# Designing a nanobody against a DUF2283 domain-containing protein

The target is a DUF2283 domain-containing protein from Pseudanabaena.

Target sequence: MRVEYDPIANAAYIRIRETEIIESEEVADGVVCDFDEQNKIVGVEILSIKQRTPAQIKSIIFPFDEQDKKSLRELFNIFAVSF

Starting nanobody, the first parent, numbered sequentially along the chain: QVQLQESGGGLVMTGGSLRLSCAVSGRTMLIRYHAWFRQAPGKEREFVSGMYKRTGKDYSADSVKDRFTISRDKTKNTVYLQMNSLKPEDTAVYYCAAQLAFNPDPSTDPENYDYWGQGTQVTVSS

A model of the two together, with the target as the first chain:
Amino acid sequence: MRVEYDPIANAAYIRIRETEIIESEEVADGVVCDFDEQNKIVGVEILSIKQRTPAQIKSIIFPFDEQDKKSLRELFNIFAVSF
Amino acid sequence: QVQLQESGGGLVMTGGSLRLSCAVSGRTMLIRYHAWFRQAPGKEREFVSGMYKRTGKDYSADSVKDRFTISRDKTKNTVYLQMNSLKPEDTAVYYCAAQLAFNPDPSTDPENYDYWGQGTQVTVSS
């Protein structure tokens, strides 16, 4: 799992898997999830990232399985990141 | 897969204006960035202007940033390049391109772009 930030676009990308993206879905305003052909999450694009508080980021409901949700929570906890 | 097709090139006088169009079709939801590149005879393909598709934030090469503007019509899946105050050194084949990968630096390297159009000739005469 790795996090990238595009300062021009004001967007962050959380990459969970290195599989091919075949479908994308906006799951909340400015939050787009990418899925592979097995319907597993590949990554999450978060728009307007500088305008979001850590509480707003943590409150986002992702359509992930329980393992992927656990990985995201651990990443946020380990880095104490202000997304 | 994504398909791109440019149009709107032609002959224009120095100081004139031209708007290029790029029709985008296929699996367009996968696209992260749109860009225009150009290639003059005997030169390498160079970045002109690009945008992050979902936010519309744009960036341009220094040589054109006051004169060229990239934009997109979401309803038509069409990307534009408005070119103003054209100079003879703007003469080139112009290509539109699409990048699927998220890239944290503005991508000005043509190797980062996955899909390309066929190109449209722009000729600026004195």

Every structure and every outcome described here is computed by a model; none has been measured in an experiment.

1. What happens when the parent takes R32K in CDR1 together with F102R in CDR3? Prediction: computed binding goes down, so the parent stays. R32K keeps a positive charge, while F102R swaps an aromatic ring for a charged chain. Neither parent nor mutant has a pose reliable enough to assign contacts, so the structure does not explain the drop, and the two mutations cannot be separated.

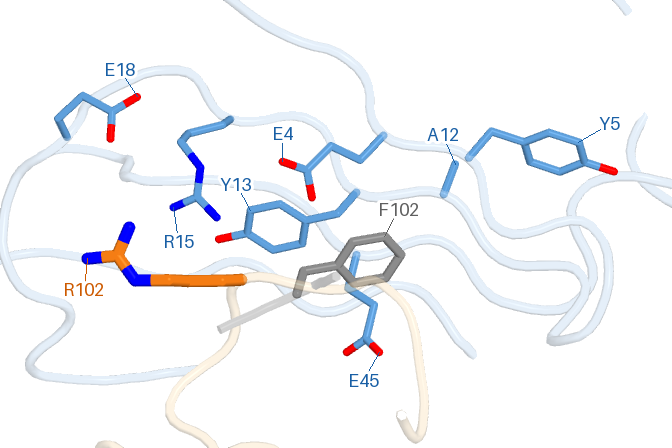
Close-up of F102R, with the old side chain gray, the new one orange and the target's E4, Y5, A12, Y13, R15, E18 and E45 in blue. Each close-up shows one of several predicted models, with close polar atoms joined by dashes; a bond that most other predictions lack is treated as absent in the text.

2. Can a smaller, more polar ring replace the phenylalanine in CDR3, as in F102H? Prediction: this mutant is predicted to bind more weakly, and the parent is kept. Histidine is still aromatic but much less greasy than phenylalanine. That may be a poor trade here, though the binding pose remains too uncertain to show what either ring touches.

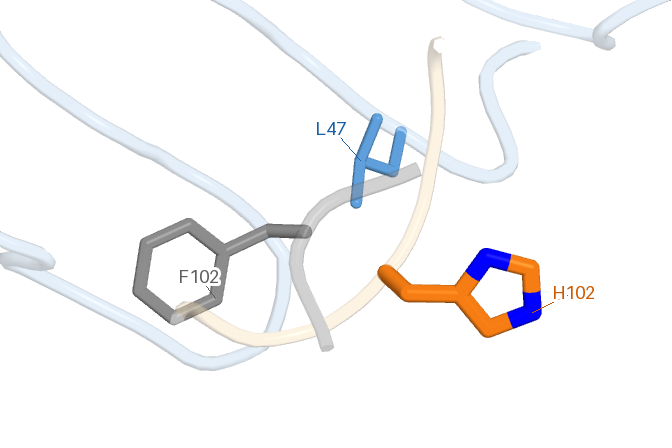
Close-up of F102H, with the old binder laid onto the new pose and the target's L47 drawn.

3. What does a large aromatic side chain do at position 55 of CDR2, through T55F? Prediction: the mutation is predicted to be deleterious, and the parent carries on. Threonine is small and carries a hydroxyl; phenylalanine is bulky and nonpolar. Extra size and greasiness do not help by themselves, but without a dependable pose the reason stays open.

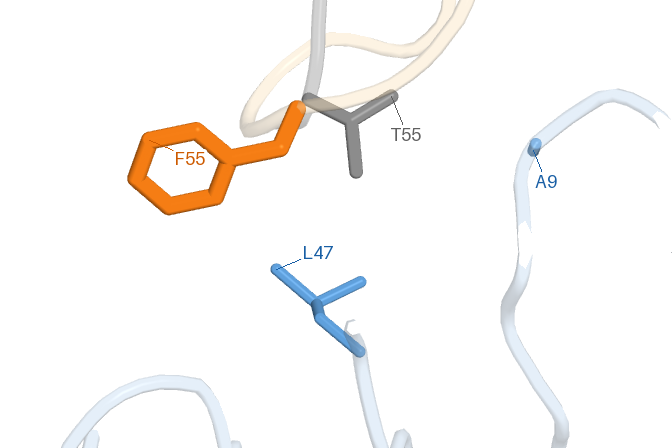
Close-up of T55F, with the target's A9 and L47 drawn.

4. How does the design respond when the CDR3 proline at 104 becomes a ring, P104F? Prediction: the mutant comes out behind the parent, which remains in place. Proline stiffens the backbone and phenylalanine does not, so the mutation changes the loop's freedom as well as its surface. Which of these matters cannot be read from the model, because neither version has a trustworthy pose.

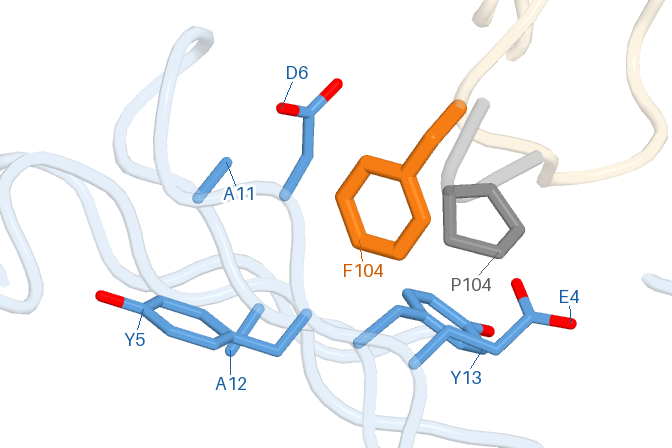
Close-up of P104F, with the target's E4, Y5, D6, A11, A12 and Y13 drawn.

5. What if two modest changes are made at once, T55G in CDR2 and N103T in CDR3? Prediction: weaker binding is expected than for the parent, and neither mutation is carried forward. T55G removes a side chain altogether, and N103T exchanges an amide for a smaller hydroxyl-bearing group. Contacts are again unresolved, and the result belongs to the pair rather than to either member.

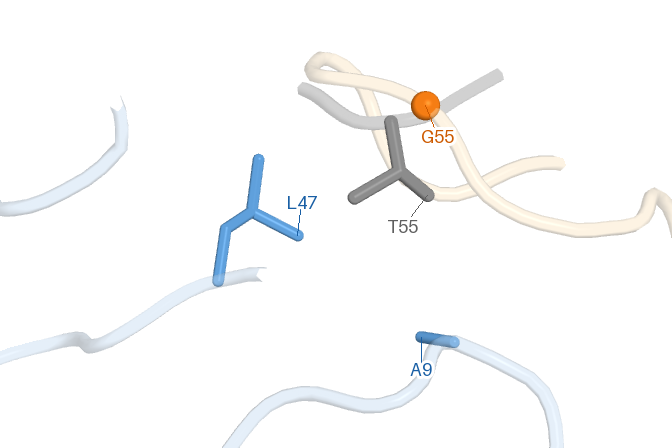
Close-up of T55G, with the target's A9 and L47 drawn.

6. What happens when K57T in CDR2 is paired with S107R in CDR3? Prediction: computed binding goes up, and this mutant becomes the new parent. The earlier parent has no reliable contacts to compare, but now a defined interface appears. The binder's T57 rests against I8 and A9 of the target, while its R107 forms a salt bridge with the target's D6 and also touches I8. A plausible reason is charge: a positive arginine suits the negative D6. The gain belongs to the pair, since neither mutation is tested alone.

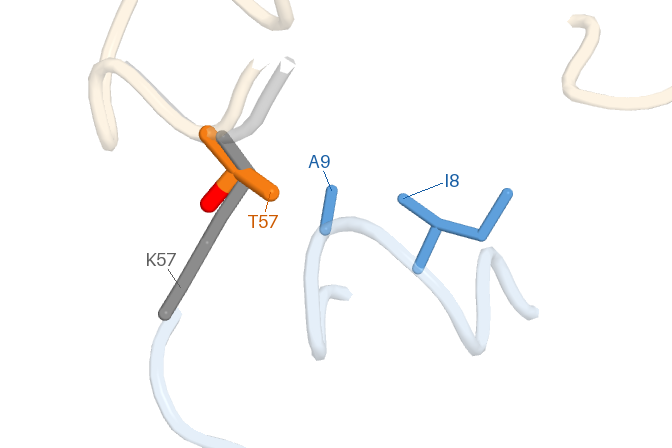
Close-up of K57T, with the target's I8 and A9 drawn.

7. Can the new parent accept L30F in CDR1 and Y52K in CDR2 together? Prediction: this mutant is predicted to bind far more weakly, and the parent stays. In the parent, the binder's L30 contacts E23 of the target. Its Y52 does much more, covering A9, A11, E45 and L47 and hydrogen bonding to E45. In the mutant the model loses its reliable pose, so no replacement contacts can be named. Lysine has no ring to cover the nonpolar A9, A11 and L47, which may contribute, but L30F changes at the same time.

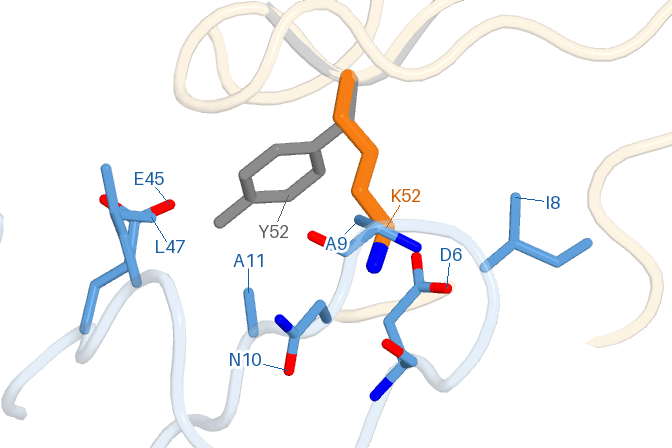
Close-up of Y52K, laid onto the earlier design's pose, with the target's D6, I8, A9, N10, A11, E45 and L47 drawn.

8. What does R32K do in CDR1 when it is made alone on this parent? Prediction: the mutation is predicted to be beneficial, and K32 is carried forward. R32 forms salt bridges with the target's D34 and E45 and lies against E45. K32 keeps all of that and adds contact with the target's Y13. Elsewhere, the binder's Y59 now touches I8 and its F102 reaches E45. The likely lesson is that a positive charge fits between two acids, and that lysine serves at least as well as arginine.

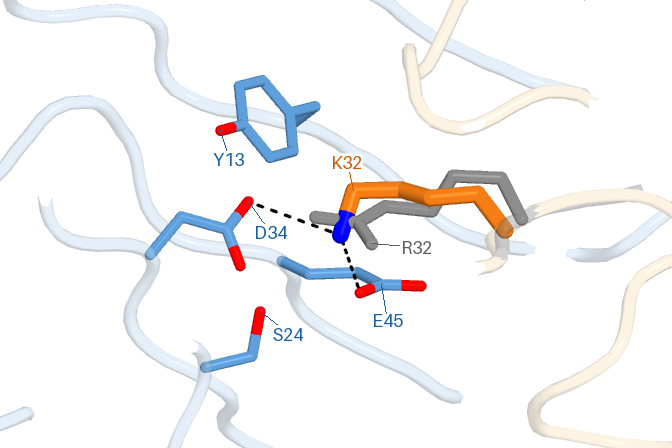
Close-up of R32K, with the target's Y13, S24, D34 and E45 drawn.

9. What follows from reshaping CDR1 with L30I while removing a charge from CDR3 with D105G? Prediction: the mutant falls behind the parent, which is retained. L30 touches the target's I21, I22 and E23; I30 keeps I21 and E23 but loses I22. Position 105 has no steady target contact before or after. Other contacts disappear too: the binder's Y59 with I8, F102 with E45 and P104 with D6. These losses fit a weaker predicted interface, but do not show which mutation is responsible.

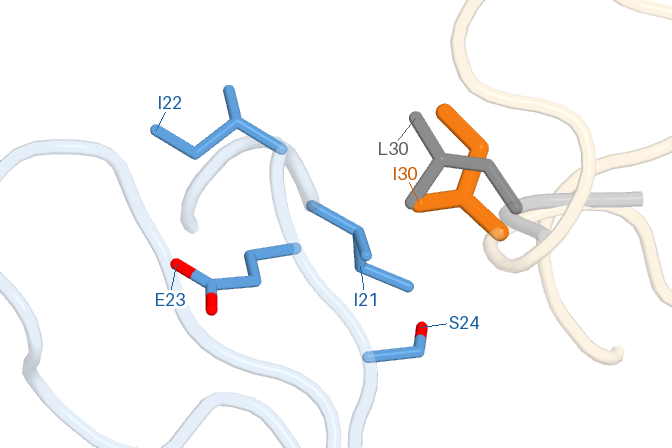
Close-up of L30I, with the target's I21, I22, E23 and S24 drawn.

10. Is a nonpolar side chain welcome at position 103 of CDR3, as in N103V? Prediction: computed binding drops, and the parent keeps N103. The asparagine makes no steady contact with the target, and the valine only grazes the target's D6. Meanwhile the binder's K32 and F102 both lose their packing against E45, and Y59 lets go of I8. Valine's nonpolar surface has little to offer a charged aspartate, which may be part of the reason.

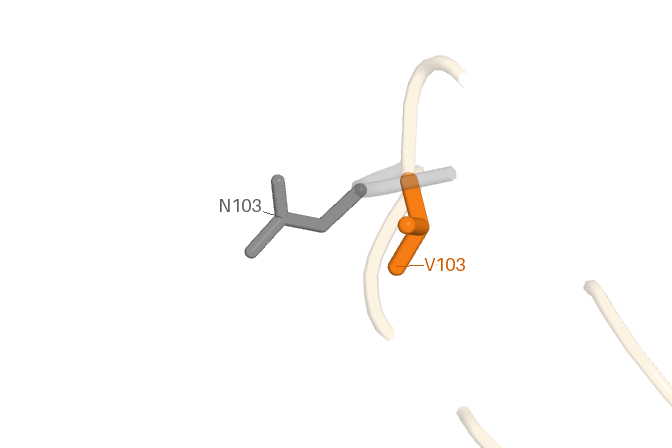
Close-up of N103V, with no target residue close enough to be drawn.

11. What if L30I in CDR1 is combined with A101N in CDR3? Prediction: the mutant comes out ahead, and both mutations enter the parent. I30 again keeps the target's I21 and E23 while giving up I22. At 101, alanine has no steady target contact, whereas N101 hydrogen bonds to R15 of the target. The binder's M29 also gains S24, although T55 loses L47 and Y59 loses I8. Asparagine's polar side chain can form a hydrogen bond that alanine's cannot, a likely contribution, but the credit remains shared with L30I.

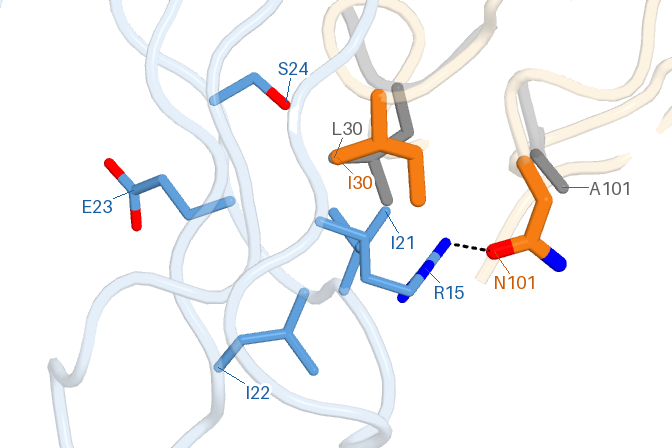
Close-up of L30I and A101N, with the target's R15, I21, I22, E23 and S24 drawn.

12. What happens when Y59W in CDR2 and F102L in CDR3 are made together? Prediction: binding is expected to weaken, and the parent is unchanged. Y59 has no steady contact in this parent, and W59 merely brushes the target's I8. F102 spreads over E4, Y5, D6, A11, A12, Y13 and E45; L102 keeps all of these except E45. The binder's P104 gains Y5. Leucine is greasy but lacks an aromatic ring, which may matter, yet such small contact changes explain the result only in part.

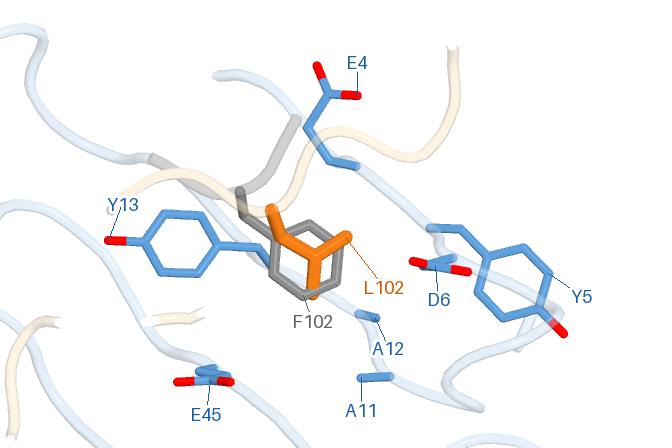
Close-up of F102L, with the target's E4, Y5, D6, A11, A12, Y13 and E45 drawn.

13. How much of Y52's role in CDR2 can a small hydroxyl-bearing residue take over, in Y52T? Prediction: the mutation is predicted to be deleterious, so Y52 stays in the parent. The tyrosine covers the target's A9, A11, E45 and L47 and hydrogen bonds to E45. T52 touches only A9. The binder also loses contacts from R54 to E45 and from T57 to A9, along with the N101 hydrogen bond to R15. Threonine is probably too small to cover the same patch.

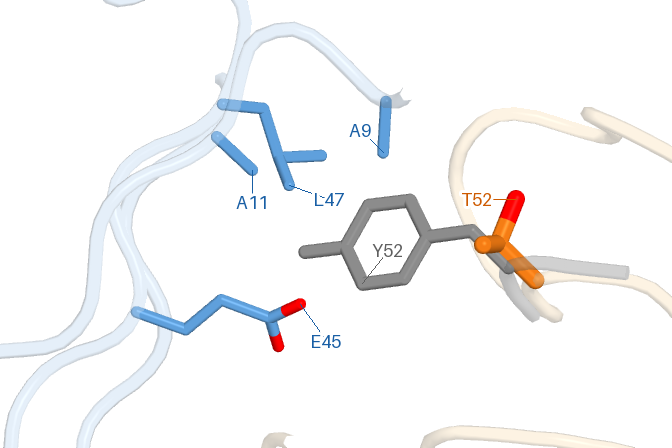
Close-up of Y52T, with the target's A9, A11, E45 and L47 drawn.

14. Does adding a single hydroxyl to the CDR3 ring, through F102Y, make a difference? Prediction: a large one, with the mutant predicted to bind far more weakly; the parent holds. F102 touches E4, Y5, D6, A11, A12, Y13 and E45 of the target. Y102 retains only E4 and Y13, while its backbone hydrogen bonds to R15. The binder's P104 gains E4, but N101 loses its hydrogen bond to R15. The added polarity may suit this partly nonpolar site poorly.

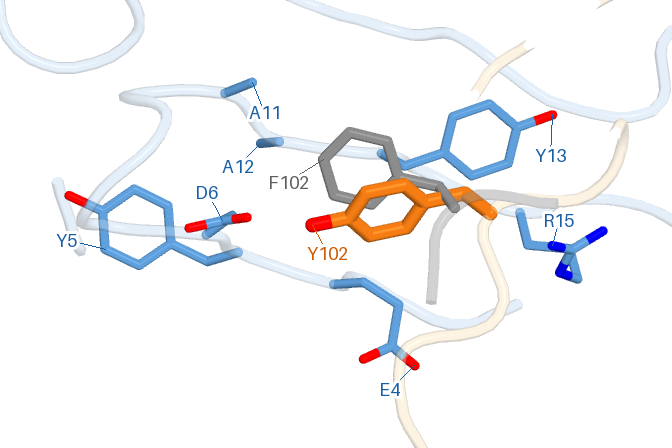
Close-up of F102Y, with the target's E4, Y5, D6, A11, A12, Y13 and R15 drawn.

15. Can a larger residue in CDR3 accompany a smaller one in CDR2, with L100Y and Y52V? Prediction: the mutant ranks behind the parent, which goes forward unchanged. V52 keeps the target's A9 but loses A11, E45 and L47, including the hydrogen bond to E45. L100 just grazes I21, while Y100 contacts it more firmly. The binder's Y59 gains I8 and N103 gains D6, but M29 loses S24, K32 loses Y13 and R54 loses E45. Valine's smaller, nonpolar side chain cannot replace all that tyrosine does, a likely part of the shared result.

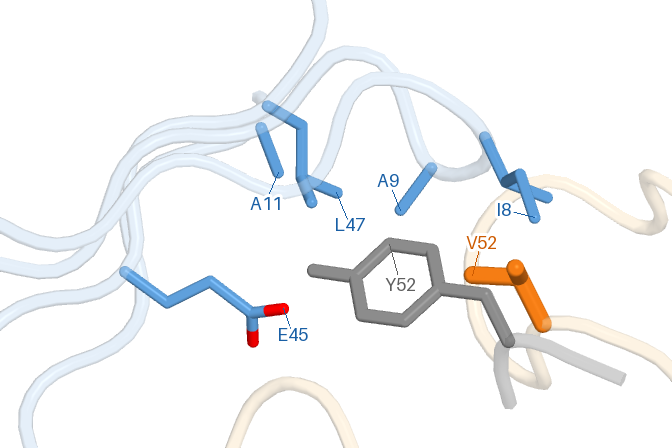
Close-up of Y52V, with the target's I8, A9, A11, E45 and L47 drawn.

16. What remains if two side chains are cut short together, K32S in CDR1 and Y52A in CDR2? Prediction: computed binding goes down sharply, and the parent is kept. K32 contacts the target's Y13 and E45 and forms salt bridges with D34 and E45; Y52 covers A9, A11, E45 and L47 and hydrogen bonds to E45. The mutant has no dependable pose. Losing a positive charge and an aromatic ring plausibly strips away much of the interface, but their shares cannot be divided.

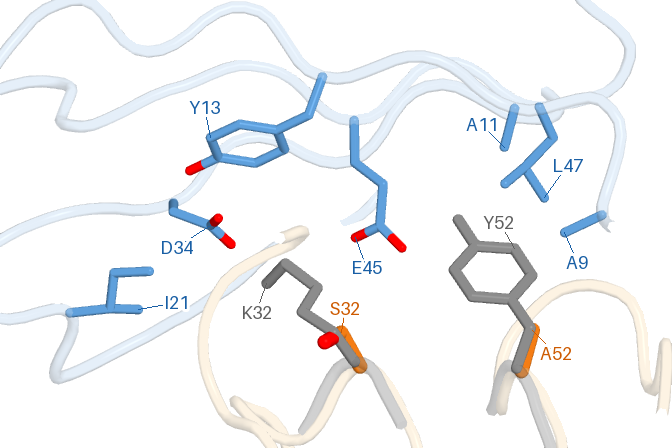
Close-up of K32S and Y52A, laid onto the earlier design's pose, with the target's A9, A11, Y13, I21, D34, E45 and L47 drawn.

17. Does it matter which positive residue sits at position 27 of CDR1, as tested by R27K? Prediction: the mutation is predicted to be neutral, and the parent keeps R27. Both side chains hydrogen bond to the backbone of the target's I22 and form a salt bridge with its E23. The shared positive charge is the simplest explanation.

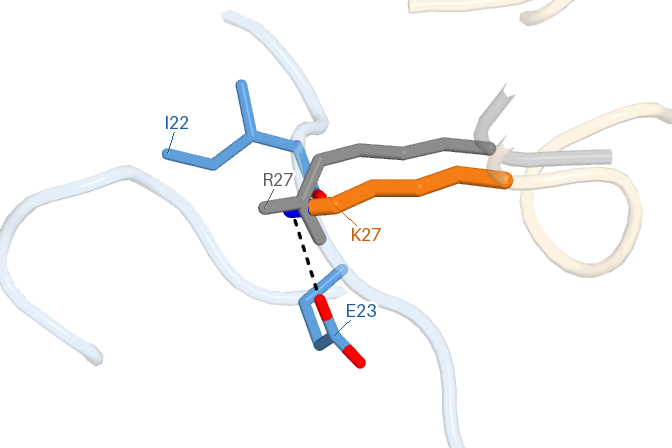
Close-up of R27K, with the target's I22 and E23 drawn.

18. What does D105G do in CDR3 when made alone on the current parent? Prediction: tighter binding is predicted, and G105 joins the parent. Neither residue has a steady target contact. The binder's M29 gains E26, but Y33 loses a hydrogen bond to D6, T57 loses I8 and F102 loses E45. The contacts therefore do not explain the gain. Removing a negative charge from a binder that faces many acids may help, though the earlier pairing of D105G with L30I ranks worse on a different parent, so context may matter.

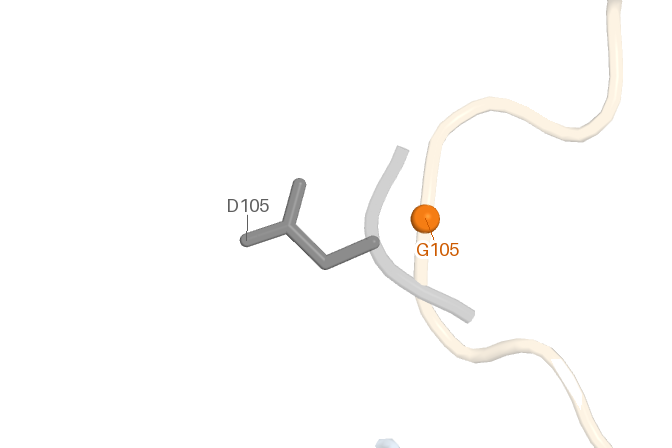
Close-up of D105G, with no target residue close enough to be drawn.

19. What happens when T57D in CDR2 and F102W in CDR3 arrive together? Prediction: this mutant is predicted to bind much more weakly, and the parent stands. T57 touches the target's A9; D57 touches both I8 and A9. W102 keeps the contacts of F102 with E4, D6, A11, A12 and Y13. The binder's T55 gains L47, but M29 loses E26, K32 loses Y13 and N101 loses its hydrogen bond to R15. A negative charge is a doubtful choice beside nonpolar residues on an acidic target, but the larger ring at 102 could also contribute.

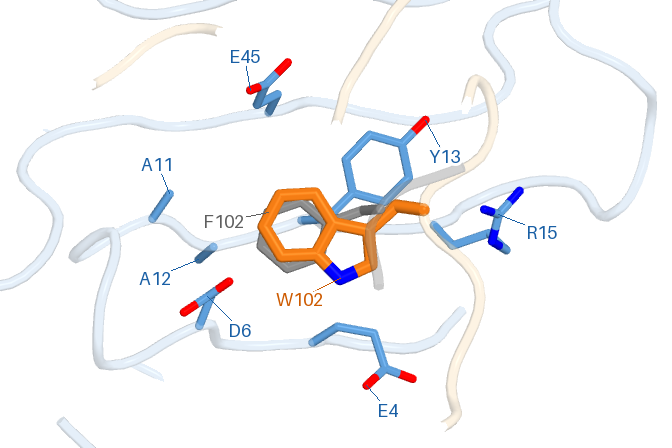
Close-up of F102W, with the target's E4, D6, A11, A12, Y13, R15 and E45 drawn.

The overall best is the D105G mutant from trial 18. It differs from the starting nanobody by L30I, R32K, K57T, A101N, D105G and S107R, and is predicted to bind far more tightly. Its modelled interface carries only moderate confidence.

Best design: QVQLQESGGGLVMTGGSLRLSCAVSGRTMIIKYHAWFRQAPGKEREFVSGMYKRTGTDYSADSVKDRFTISRDKTKNTVYLQMNSLKPEDTAVYYCAAQLNFNPGPRTDPENYDYWGQGTQVTVSS

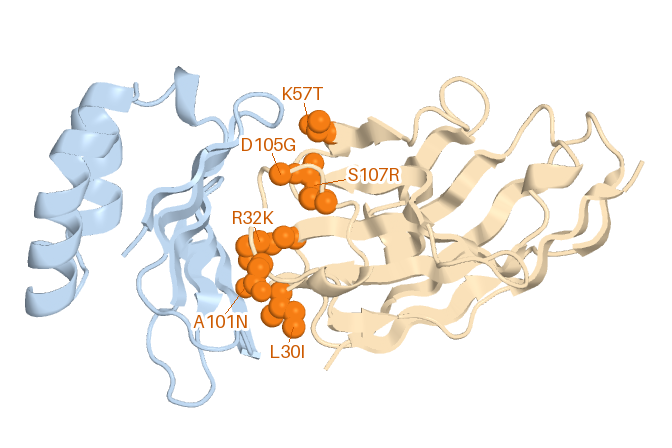
The whole final complex, with the target pale blue, the binder pale orange and the side chains that differ from the start shown as orange spheres.

What does this target want from a binder? The predictions favor an aromatic, hydrogen-bonding tyrosine at 52, set against the target's A9, A11, E45 and L47. Threonine alone ranks worse there, and every pair that replaces Y52 also loses. At 102 they favor phenylalanine, which lies against E4, D6, A11, A12 and Y13. Histidine and tyrosine each rank worse alone, and the pairs carrying arginine, leucine or tryptophan do too.

Around these rings, the predictions favor positive charge facing the target's acids: lysine at 32 near D34 and E45, arginine or lysine at 27 near E23, and arginine at 107 near D6. The case for R107 is shared with T57, a small neutral residue beside A9. R54 also pairs with E45 in the model, but is never varied. Asparagine at 101 offers a hydrogen bond to the target's R15, with its benefit shared with I30. Glycine at 105 is favored in the final setting, for reasons the contacts leave unclear.

The predictions advise against trimming Y52, adding polarity to F102, or placing valine at 103. Phenylalanine at 55 or 104 also ranks worse, though only on the starting design. A negative charge at 57 looks risky, but that warning comes from a paired trial and deserves a test of its own.